# Shaping a nanobody against a bacterial DUF433 protein

The target is a bacterial DUF433 domain-containing protein, and the sequence used here may be just one domain of it. The nanobody sits on a largely helical surface that extends to a short strand, a loop and the end of the chain.

Target sequence: MESQPGVCGGEACIVRTRIPVWVLVQARRLNTSEADLLLAYPTLRAEDLANAWAYHRSHPEEIERQIQANEAA

Starting nanobody: QVQLVETGGGLVQTGGSLRLSCKASGRSGIIITMGWFRQAPGKERDFVAKIGAATGRITYADSVKGRFTISRDNASNMVYLLMNNLKPEDTAVYYCAAKALVLTSSGGVKREHYWGQGTQVTVSS

Folding the sequences together gives this model.
């Protein structure tokens, strides 16, 4: 059973941590492992990553748009 | 923190070519964009080129389009600027730049911008 991420400043986020979903997706695209993500962001748990991946799967255009916009800015 | 070190600057004649390199080191945050800016004496730092780390999307300033090529090697965290058909107006200190997402003390992320020390490019007429 999956839970949905919340919203932080208009972006889907892991609410407890305020880390946006697009950040985690970008990191995975750049080959940052889940272990390294949990180390780099100590407030994250493995469950949060699973929820982020599920959100990306159901909202691919939103997440891609956010990655592109933040890389462009 | 992220440290950026530029190499490859020098003196070149009009019409010549140079290749700048920038190595990113340090593991604070996730780099999302790398690029190049330049600053001529007495002027503000101007955008030259950038490349998105995840998308590979490239943007050039109009003044360098068609003459400069940016590229990146993700495995080595290197970014390159190949400068062809150089003109005296390209004379400047060239800075490597990176935008990264770093963890804040409150548990979220923020954008941080990092700059190299710069490398001088001088184009003689």
């Amino acid at each position: 059973m999956e839970s949905q991420p919340g919203v932080c400043g208009g972006e889907a986020c892991i609410v407890r941590t305020r880390i946006p979903v697009w950040v985690l997706v970008q990191a995975r695209r750049l080959n940052t492992s889940e272990a390294d993500l949990l180390l780099a962001y100590p407030t994250l748990r493995a469950e949060d990553l699973a929820n982020a991946w599920a959100y990306h799967r159901s909202h691919p255009e939103e997440i891609e748009r956010q990655i592109q916009a933040n890389e462009a800015a | 923190q992220v440290q950026l070190v530029e190499t490859g600057g020098g003196l070149v004649q009009t019409g010549g070519s140079l290749r700048l390199s920038c190595k990113a080191s340090g593991r604070s945050g996730i780099i999302i964009t790398m690029g190049w800016f330049r600053q001529a004496p007495g002027k503000e730092r101007d955008f030259v080129a950038k490349i998105g780390a995840a998308t590979g999307r490239i943007t050039y300033a109009d003044s360098v389009k068609g003459r400069f090529t940016i590229s990146r090697d993700n495995a080595s965290n290197m970014v390159y600027l190949l400068m062809n058909n150089l003109k005296p107006e390209d004379t400047a200190v060239y800075y490597c730049a990176a935008k990264a997402l770093v963890l804040t003390s409150s548990g979220g992320v923020k954008r941080e911008h990092y700059w190299g020390q710069g490398t001088q490019v001088t184009v003689s007429s």

Every structure and outcome here is a computed prediction, untested by experiment. Residues are numbered sequentially along each chain, without an antibody numbering scheme.

At the start, CDR1 lies against target Q26, A27, Y41 and N70, while CDR2 hydrogen-bonds to target E71 and A72. CDR3 covers target W22, V23 and Y41 and makes polar contacts with the target's last residues. Each design is made from, and compared with, the best one so far, called the parent. All changes are in the binder.

## The helical face and the Y41 loop

The first design makes the change G52->N in CDR2, where glycine only grazes target E71. It is expected to be a weaker binder and is set aside. No reliable pose emerges, so contacts cannot explain the result, though there may be little room for a side chain here.

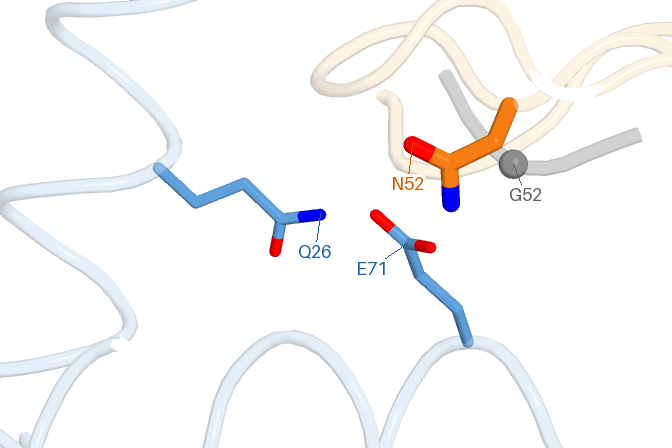
G52->N near target Q26 and E71, with the old side chain in gray, the new one in orange and target residues in blue. Each close-up shows one of several predicted models, with close polar atoms joined by dashes; the description keeps to bonds found in a majority of the models.

In CDR1, T33->H replaces a threonine that hydrogen-bonds to the backbone of target E71. Predicted affinity stays about the same, and the parent stands. Histidine rests against E71 instead, and new packing elsewhere may offset the loss of binder K99's bonds to the backbone of target N70 and A73.

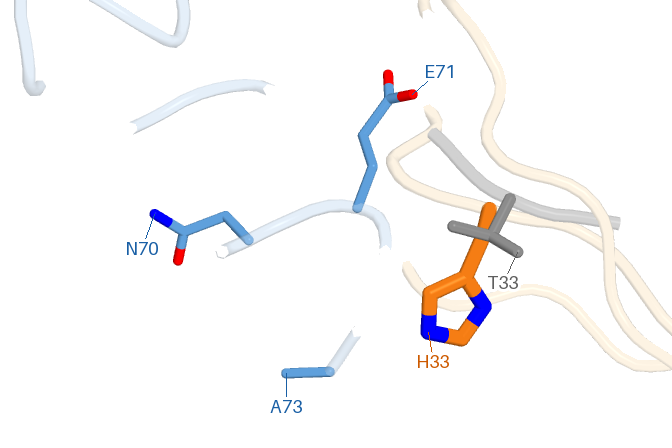
T33->H beside target N70, E71 and A73.

I32->V shortens a CDR1 side chain that lies against target Q26 and N70. This design is expected to bind about as well as the parent and is not kept. Valine retains Q26 but lets go of N70, which suggests that touching N70 from here adds little.

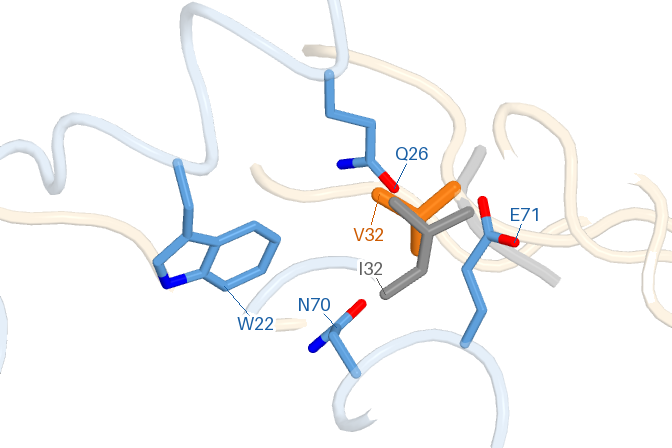
I32->V among target W22, Q26, N70 and E71.

In CDR3, L103->I reshapes a residue resting on target Y41. No real shift in affinity is expected, so leucine stays. Isoleucine keeps Y41 and also reaches target I19, apparently a contact of little value.

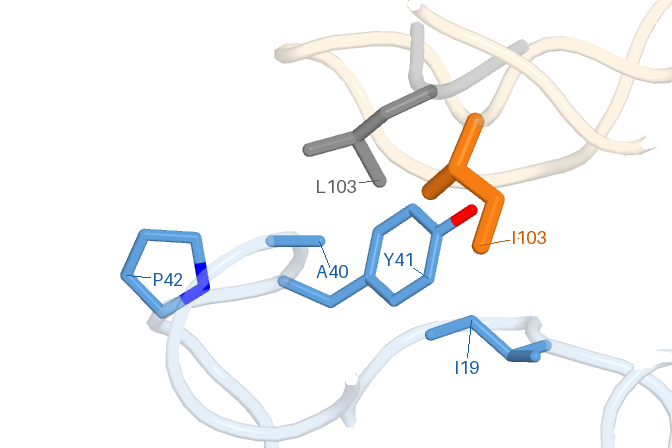
L103->I with target I19, A40, Y41 and P42.

I32->L moves the branch point of the side chain that meets target Q26 and N70. The change is expected to enhance affinity, and this design becomes the parent. Leucine keeps Q26 and trades N70 for target W22, while binder I30 gains Q26. Branching farther from the backbone probably helps it fit against the tryptophan ring, a good partner for a nonpolar side chain.

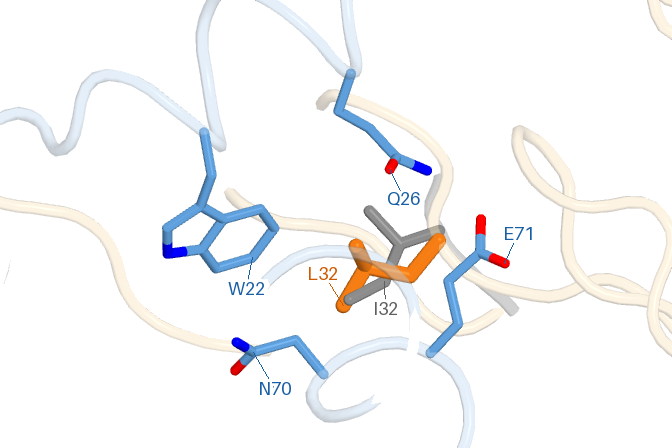
I32->L among target W22, Q26, N70 and E71.

In this parent, binder A54 touches target R29 and bonds through its backbone to target E71. A54->V is expected to give a stronger binder and is carried forward. Valine preserves those contacts and adds target Q26, L30 and I67. Its extra methyl groups likely fill space between the helices without disturbing the backbone bond.

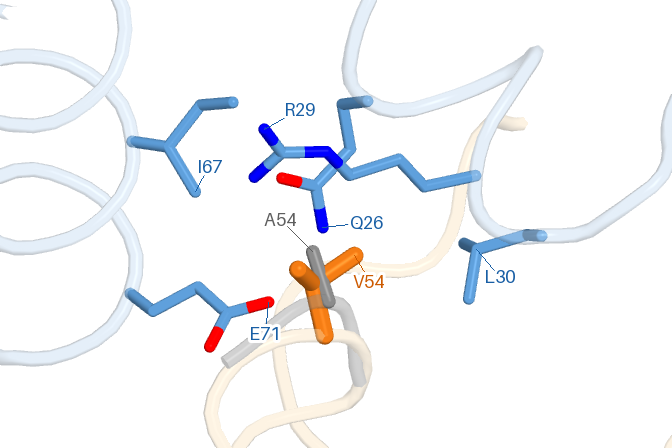
A54->V with target Q26, R29, L30, I67 and E71.

I31->V trims a CDR1 residue whose backbone hydrogen-bonds to target Q26. Expected affinity is essentially unchanged, and isoleucine remains. Valine makes the same bond, so the missing methyl group seems dispensable.

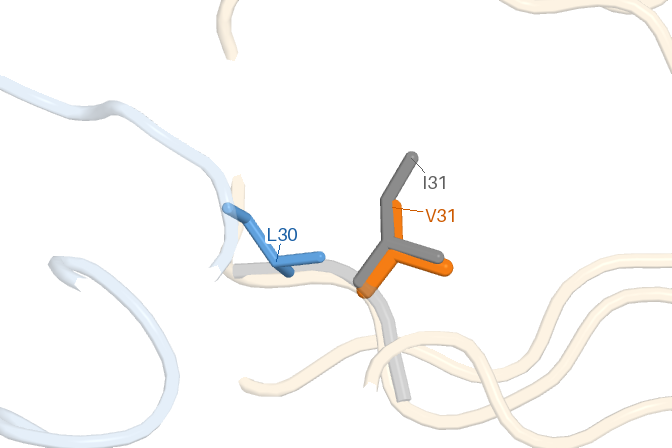
I31->V near target L30.

The next design combines G52->S, A53->S and L103->R. In the parent, G52 skims target E71, A53 touches target L30 and bonds through its backbone to E71, and L103 lies on target Y41 and P42. The combination is expected to reduce affinity sharply and is dropped. It cannot be placed on the target with confidence, and no single change can be blamed, although the earlier replacement of G52 also left the pose uncertain.

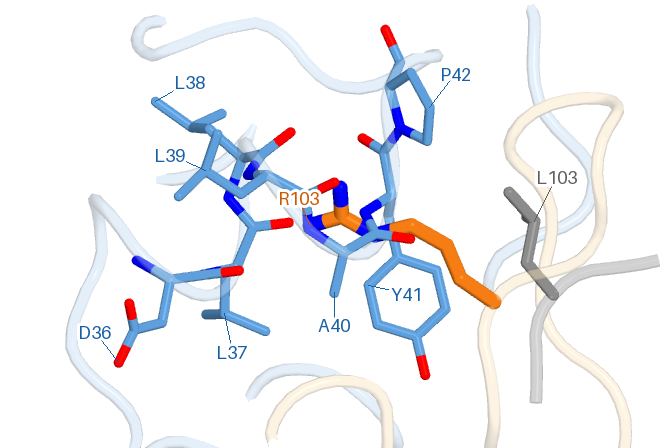
L103->R laid onto the parent's pose, beside target residues D36 through P42.

## The Q26 patch and the rim of the site

I30->Q puts a polar side chain where binder isoleucine contacts target Q26, A27 and Y41. The result is expected to be a stronger binder and becomes the parent. Glutamine still touches A27 and now hydrogen-bonds to Q26, Y41 and the backbone of target V23. Some neighboring packing is lost, but binder T33, K50 and K99 regain bonds to the target's backbone. The amide probably satisfies polar groups that isoleucine could only cover.

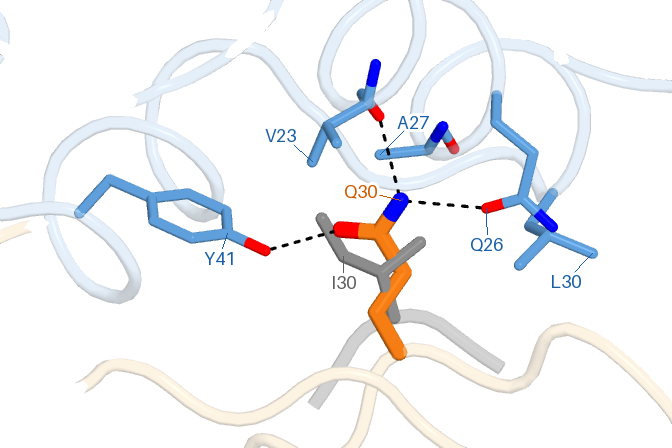
I30->Q with target V23, Q26, A27, L30 and Y41.

G108->D adds a negative charge in CDR3, where glycine brushes target R18. The design is expected to bind much like the parent, which is retained. Aspartate forms a salt bridge with R18, while binder V109 shifts from target Y41 to I19. The cost of stripping water from the charges may cancel what their pairing gains.

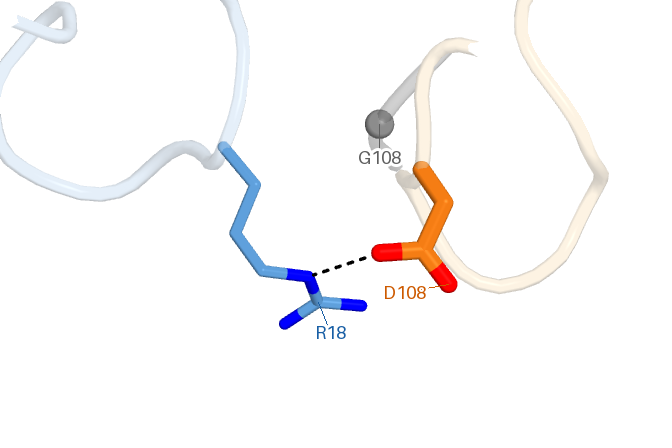
G108->D beside target R18.

A53->M lengthens a CDR2 residue that at this point only bonds through its backbone to target E71. Predicted affinity holds level, so alanine stays. Methionine keeps the bond and reaches target L30, but that contact may barely repay the cost of ordering a flexible side chain.

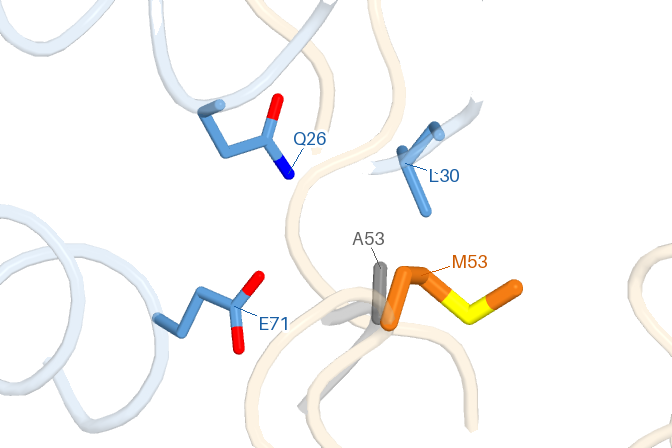
A53->M with target Q26, L30 and E71.

S28->N, L103->F and G107->E come together. Binder S28 has no lasting contact with the target, L103 rests on target Y41 and P42, and G107 grazes target R18 and I19. The set is expected to enhance affinity, and all three changes pass into the parent. Phenylalanine spans Y41, P42 and target T43, whereas N28 still finds no steady partner and E107 only skims R18. The broad ring is a plausible contributor, but this design cannot separate the three effects.

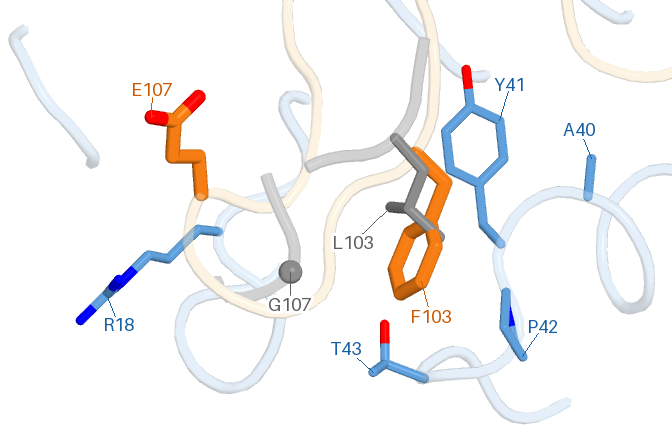
L103->F and G107->E with target R18, A40, Y41, P42 and T43.

I31->E places an acid at the CDR1 position whose backbone bonds to target Q26. A much weaker binder is expected, and the change is discarded. The bond disappears, glutamate makes only glancing contact with target L30, and binder L32 loses target E71. Since valine is tolerated here, a branched nonpolar side chain may help hold the loop in shape.

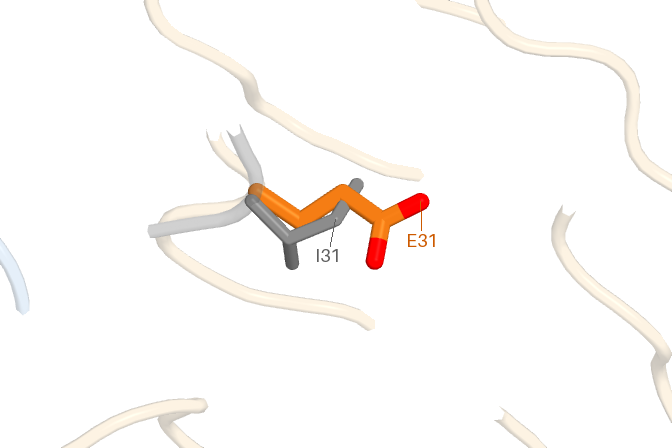
I31->E, with no target residue close enough to be drawn.

Another design joins L32->P, G56->D and F103->R. In the parent, L32 contacts target W22, Q26 and E71, G56 brushes E71, and F103 covers target Y41 through T43. Together the changes are expected to reduce affinity greatly, and none is kept. Proline holds only E71, binder I31 loses its bond to Q26, and aspartate has no stable contact. Arginine gives up T43 but bonds to the backbone of target A40. A distorted CDR1, repulsion from E71 and loss of the ring could each contribute.

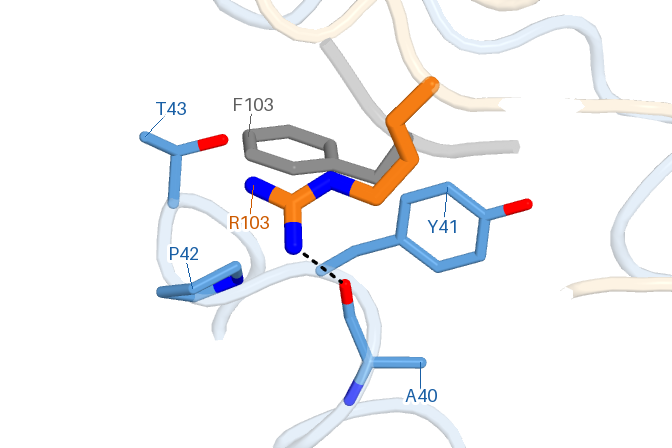
F103->R beside target A40, Y41, P42 and T43.

## CDR2 at target E71

T55->Q replaces a threonine that nestles against target Q68 and E71 and hydrogen-bonds to E71 through both backbone and side chain. This design is expected to be a far weaker binder, so the parent stands. Glutamine keeps Q68 and the backbone bond, but its side chain leaves E71 to bond with target E64. That new bond appears to be a poor substitute for a short hydroxyl placed directly at E71.

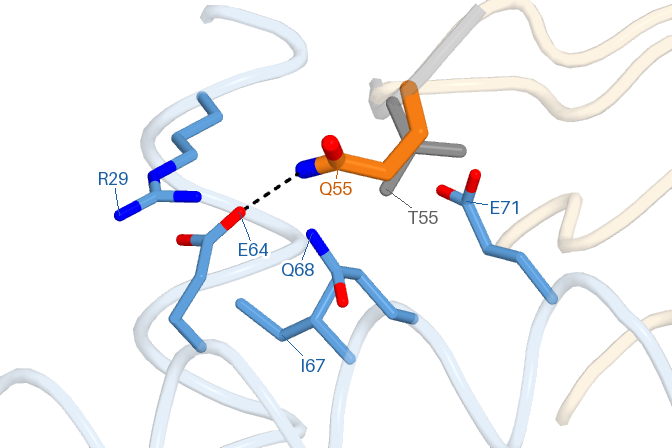
T55->Q with target R29, E64, I67, Q68 and E71.

T55->I gives the same position, with its hydroxyl bond to target E71, a branched nonpolar side chain. It is expected to reduce affinity, though less than glutamine, and threonine stays. Isoleucine contacts target I67, Q68 and E71 and retains the backbone bond. Both replacements lose the side-chain bond to E71, the likely common cause, while staying in contact with E71 may soften the loss for isoleucine.

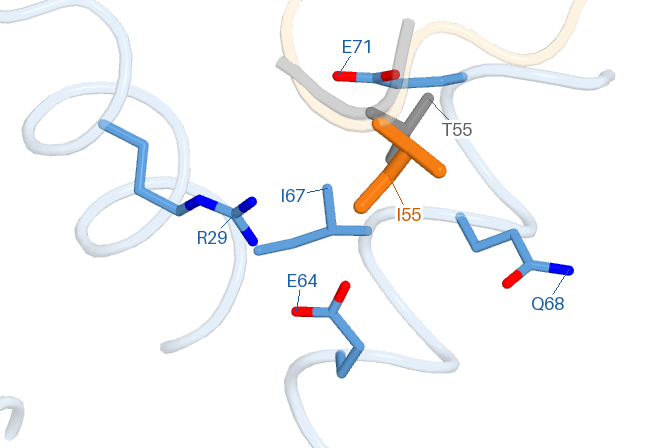
T55->I with target R29, E64, I67, Q68 and E71.

## Around target Y41 and W22

Q30->P alters the binder residue that touches target A27 and hydrogen-bonds to target Q26, Y41 and the V23 backbone. Predicted affinity falls steeply, and glutamine is retained. Proline keeps only the A27 contact. The lost bonds probably explain part of the fall, and proline's rigid ring may also strain CDR1.

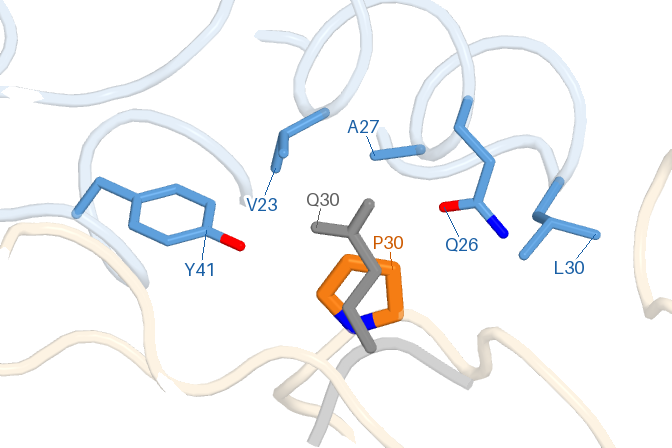
Q30->P with target V23, Q26, A27, L30 and Y41.

F103->I exchanges the ring lying across target Y41, P42 and T43 for an aliphatic side chain. The design is expected to be a weaker binder and is not adopted. Isoleucine reaches only Y41. Because this change is made alone, it supports the idea that phenylalanine contributes to the earlier three-change gain by covering more of the loop.

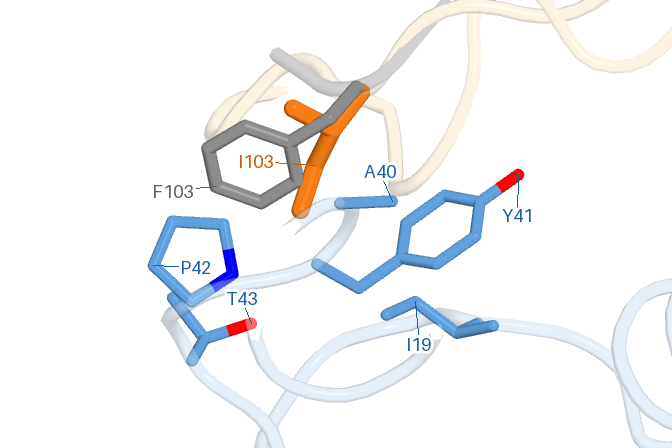
F103->I with target I19, A40, Y41, P42 and T43.

L32->W puts a large aromatic residue where leucine meets target W22, Q26 and E71. The change is expected to reduce affinity, so leucine stays. Tryptophan leaves W22 and Q26, lying against target N70 and E71 and bonding to the N70 backbone. Binder I31, T33 and K50 lose their hydrogen bonds to the target, which suggests that the ring is too bulky and displaces its neighbors.

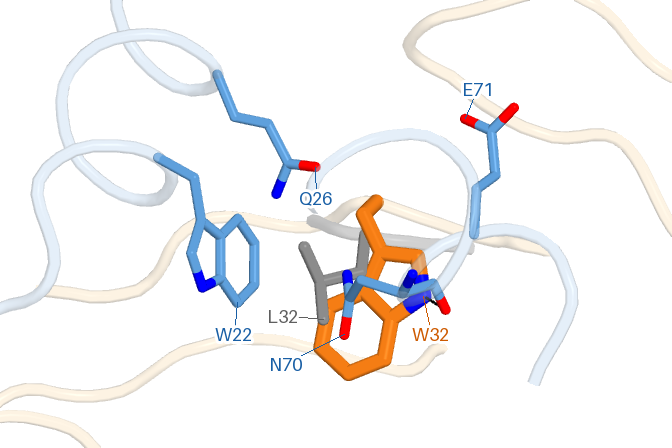
L32->W among target W22, Q26, N70 and E71.

## The interface as a whole

The best design carries S28->N, I30->Q, I32->L, A54->V, L103->F and G107->E. It is expected to be a much stronger binder than the starting nanobody, and its interface is modelled with confidence.

Final nanobody: QVQLVETGGGLVQTGGSLRLSCKASGRNGQILTMGWFRQAPGKERDFVAKIGAVTGRITYADSVKGRFTISRDNASNMVYLLMNNLKPEDTAVYYCAAKALVFTSSEGVKREHYWGQGTQVTVSS

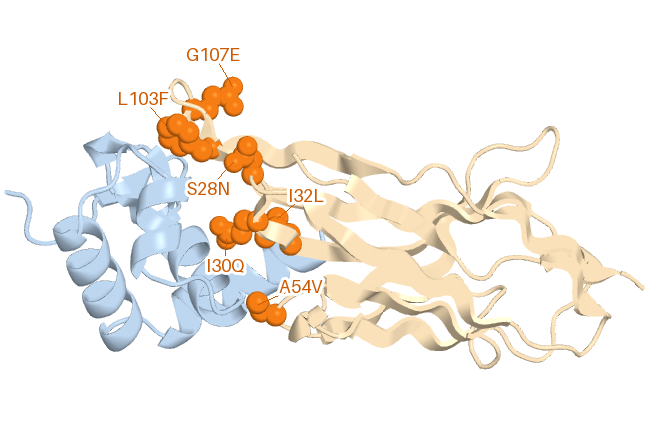
The whole final complex, with the target in pale blue, the binder in pale orange and the side chains that differ from the start as orange spheres.

In CDR1, the predictions favor glutamine at position 30, bonding to target Q26, Y41 and the V23 backbone. They favor a branched nonpolar residue at 31, and at 32 a leucine that reaches target W22 without crowding its neighbors.

In CDR2, they favor a close fit around target E71: glycine kept at 52, a compact hydrophobic valine at 54 against target Q26, R29 and L30, and the threonine hydroxyl at 55. In CDR3, they favor phenylalanine at 103, spread over target Y41, P42 and T43. Binder L101 and V109 add nonpolar contact, and binder T33, K50, K99 and R111 bond to the target's last residues, although of these only T33 is varied.

The predictions argue against a negative charge at binder position 31, proline at 30, tryptophan at 32, a larger residue at 52 and loss of the hydroxyl at 55. They give no clear reward for a salt bridge to target R18 or a longer side chain at 53. What they favor is a side chain that matches its patch in size and polarity while preserving the hydrogen bonds to target Q26 and E71.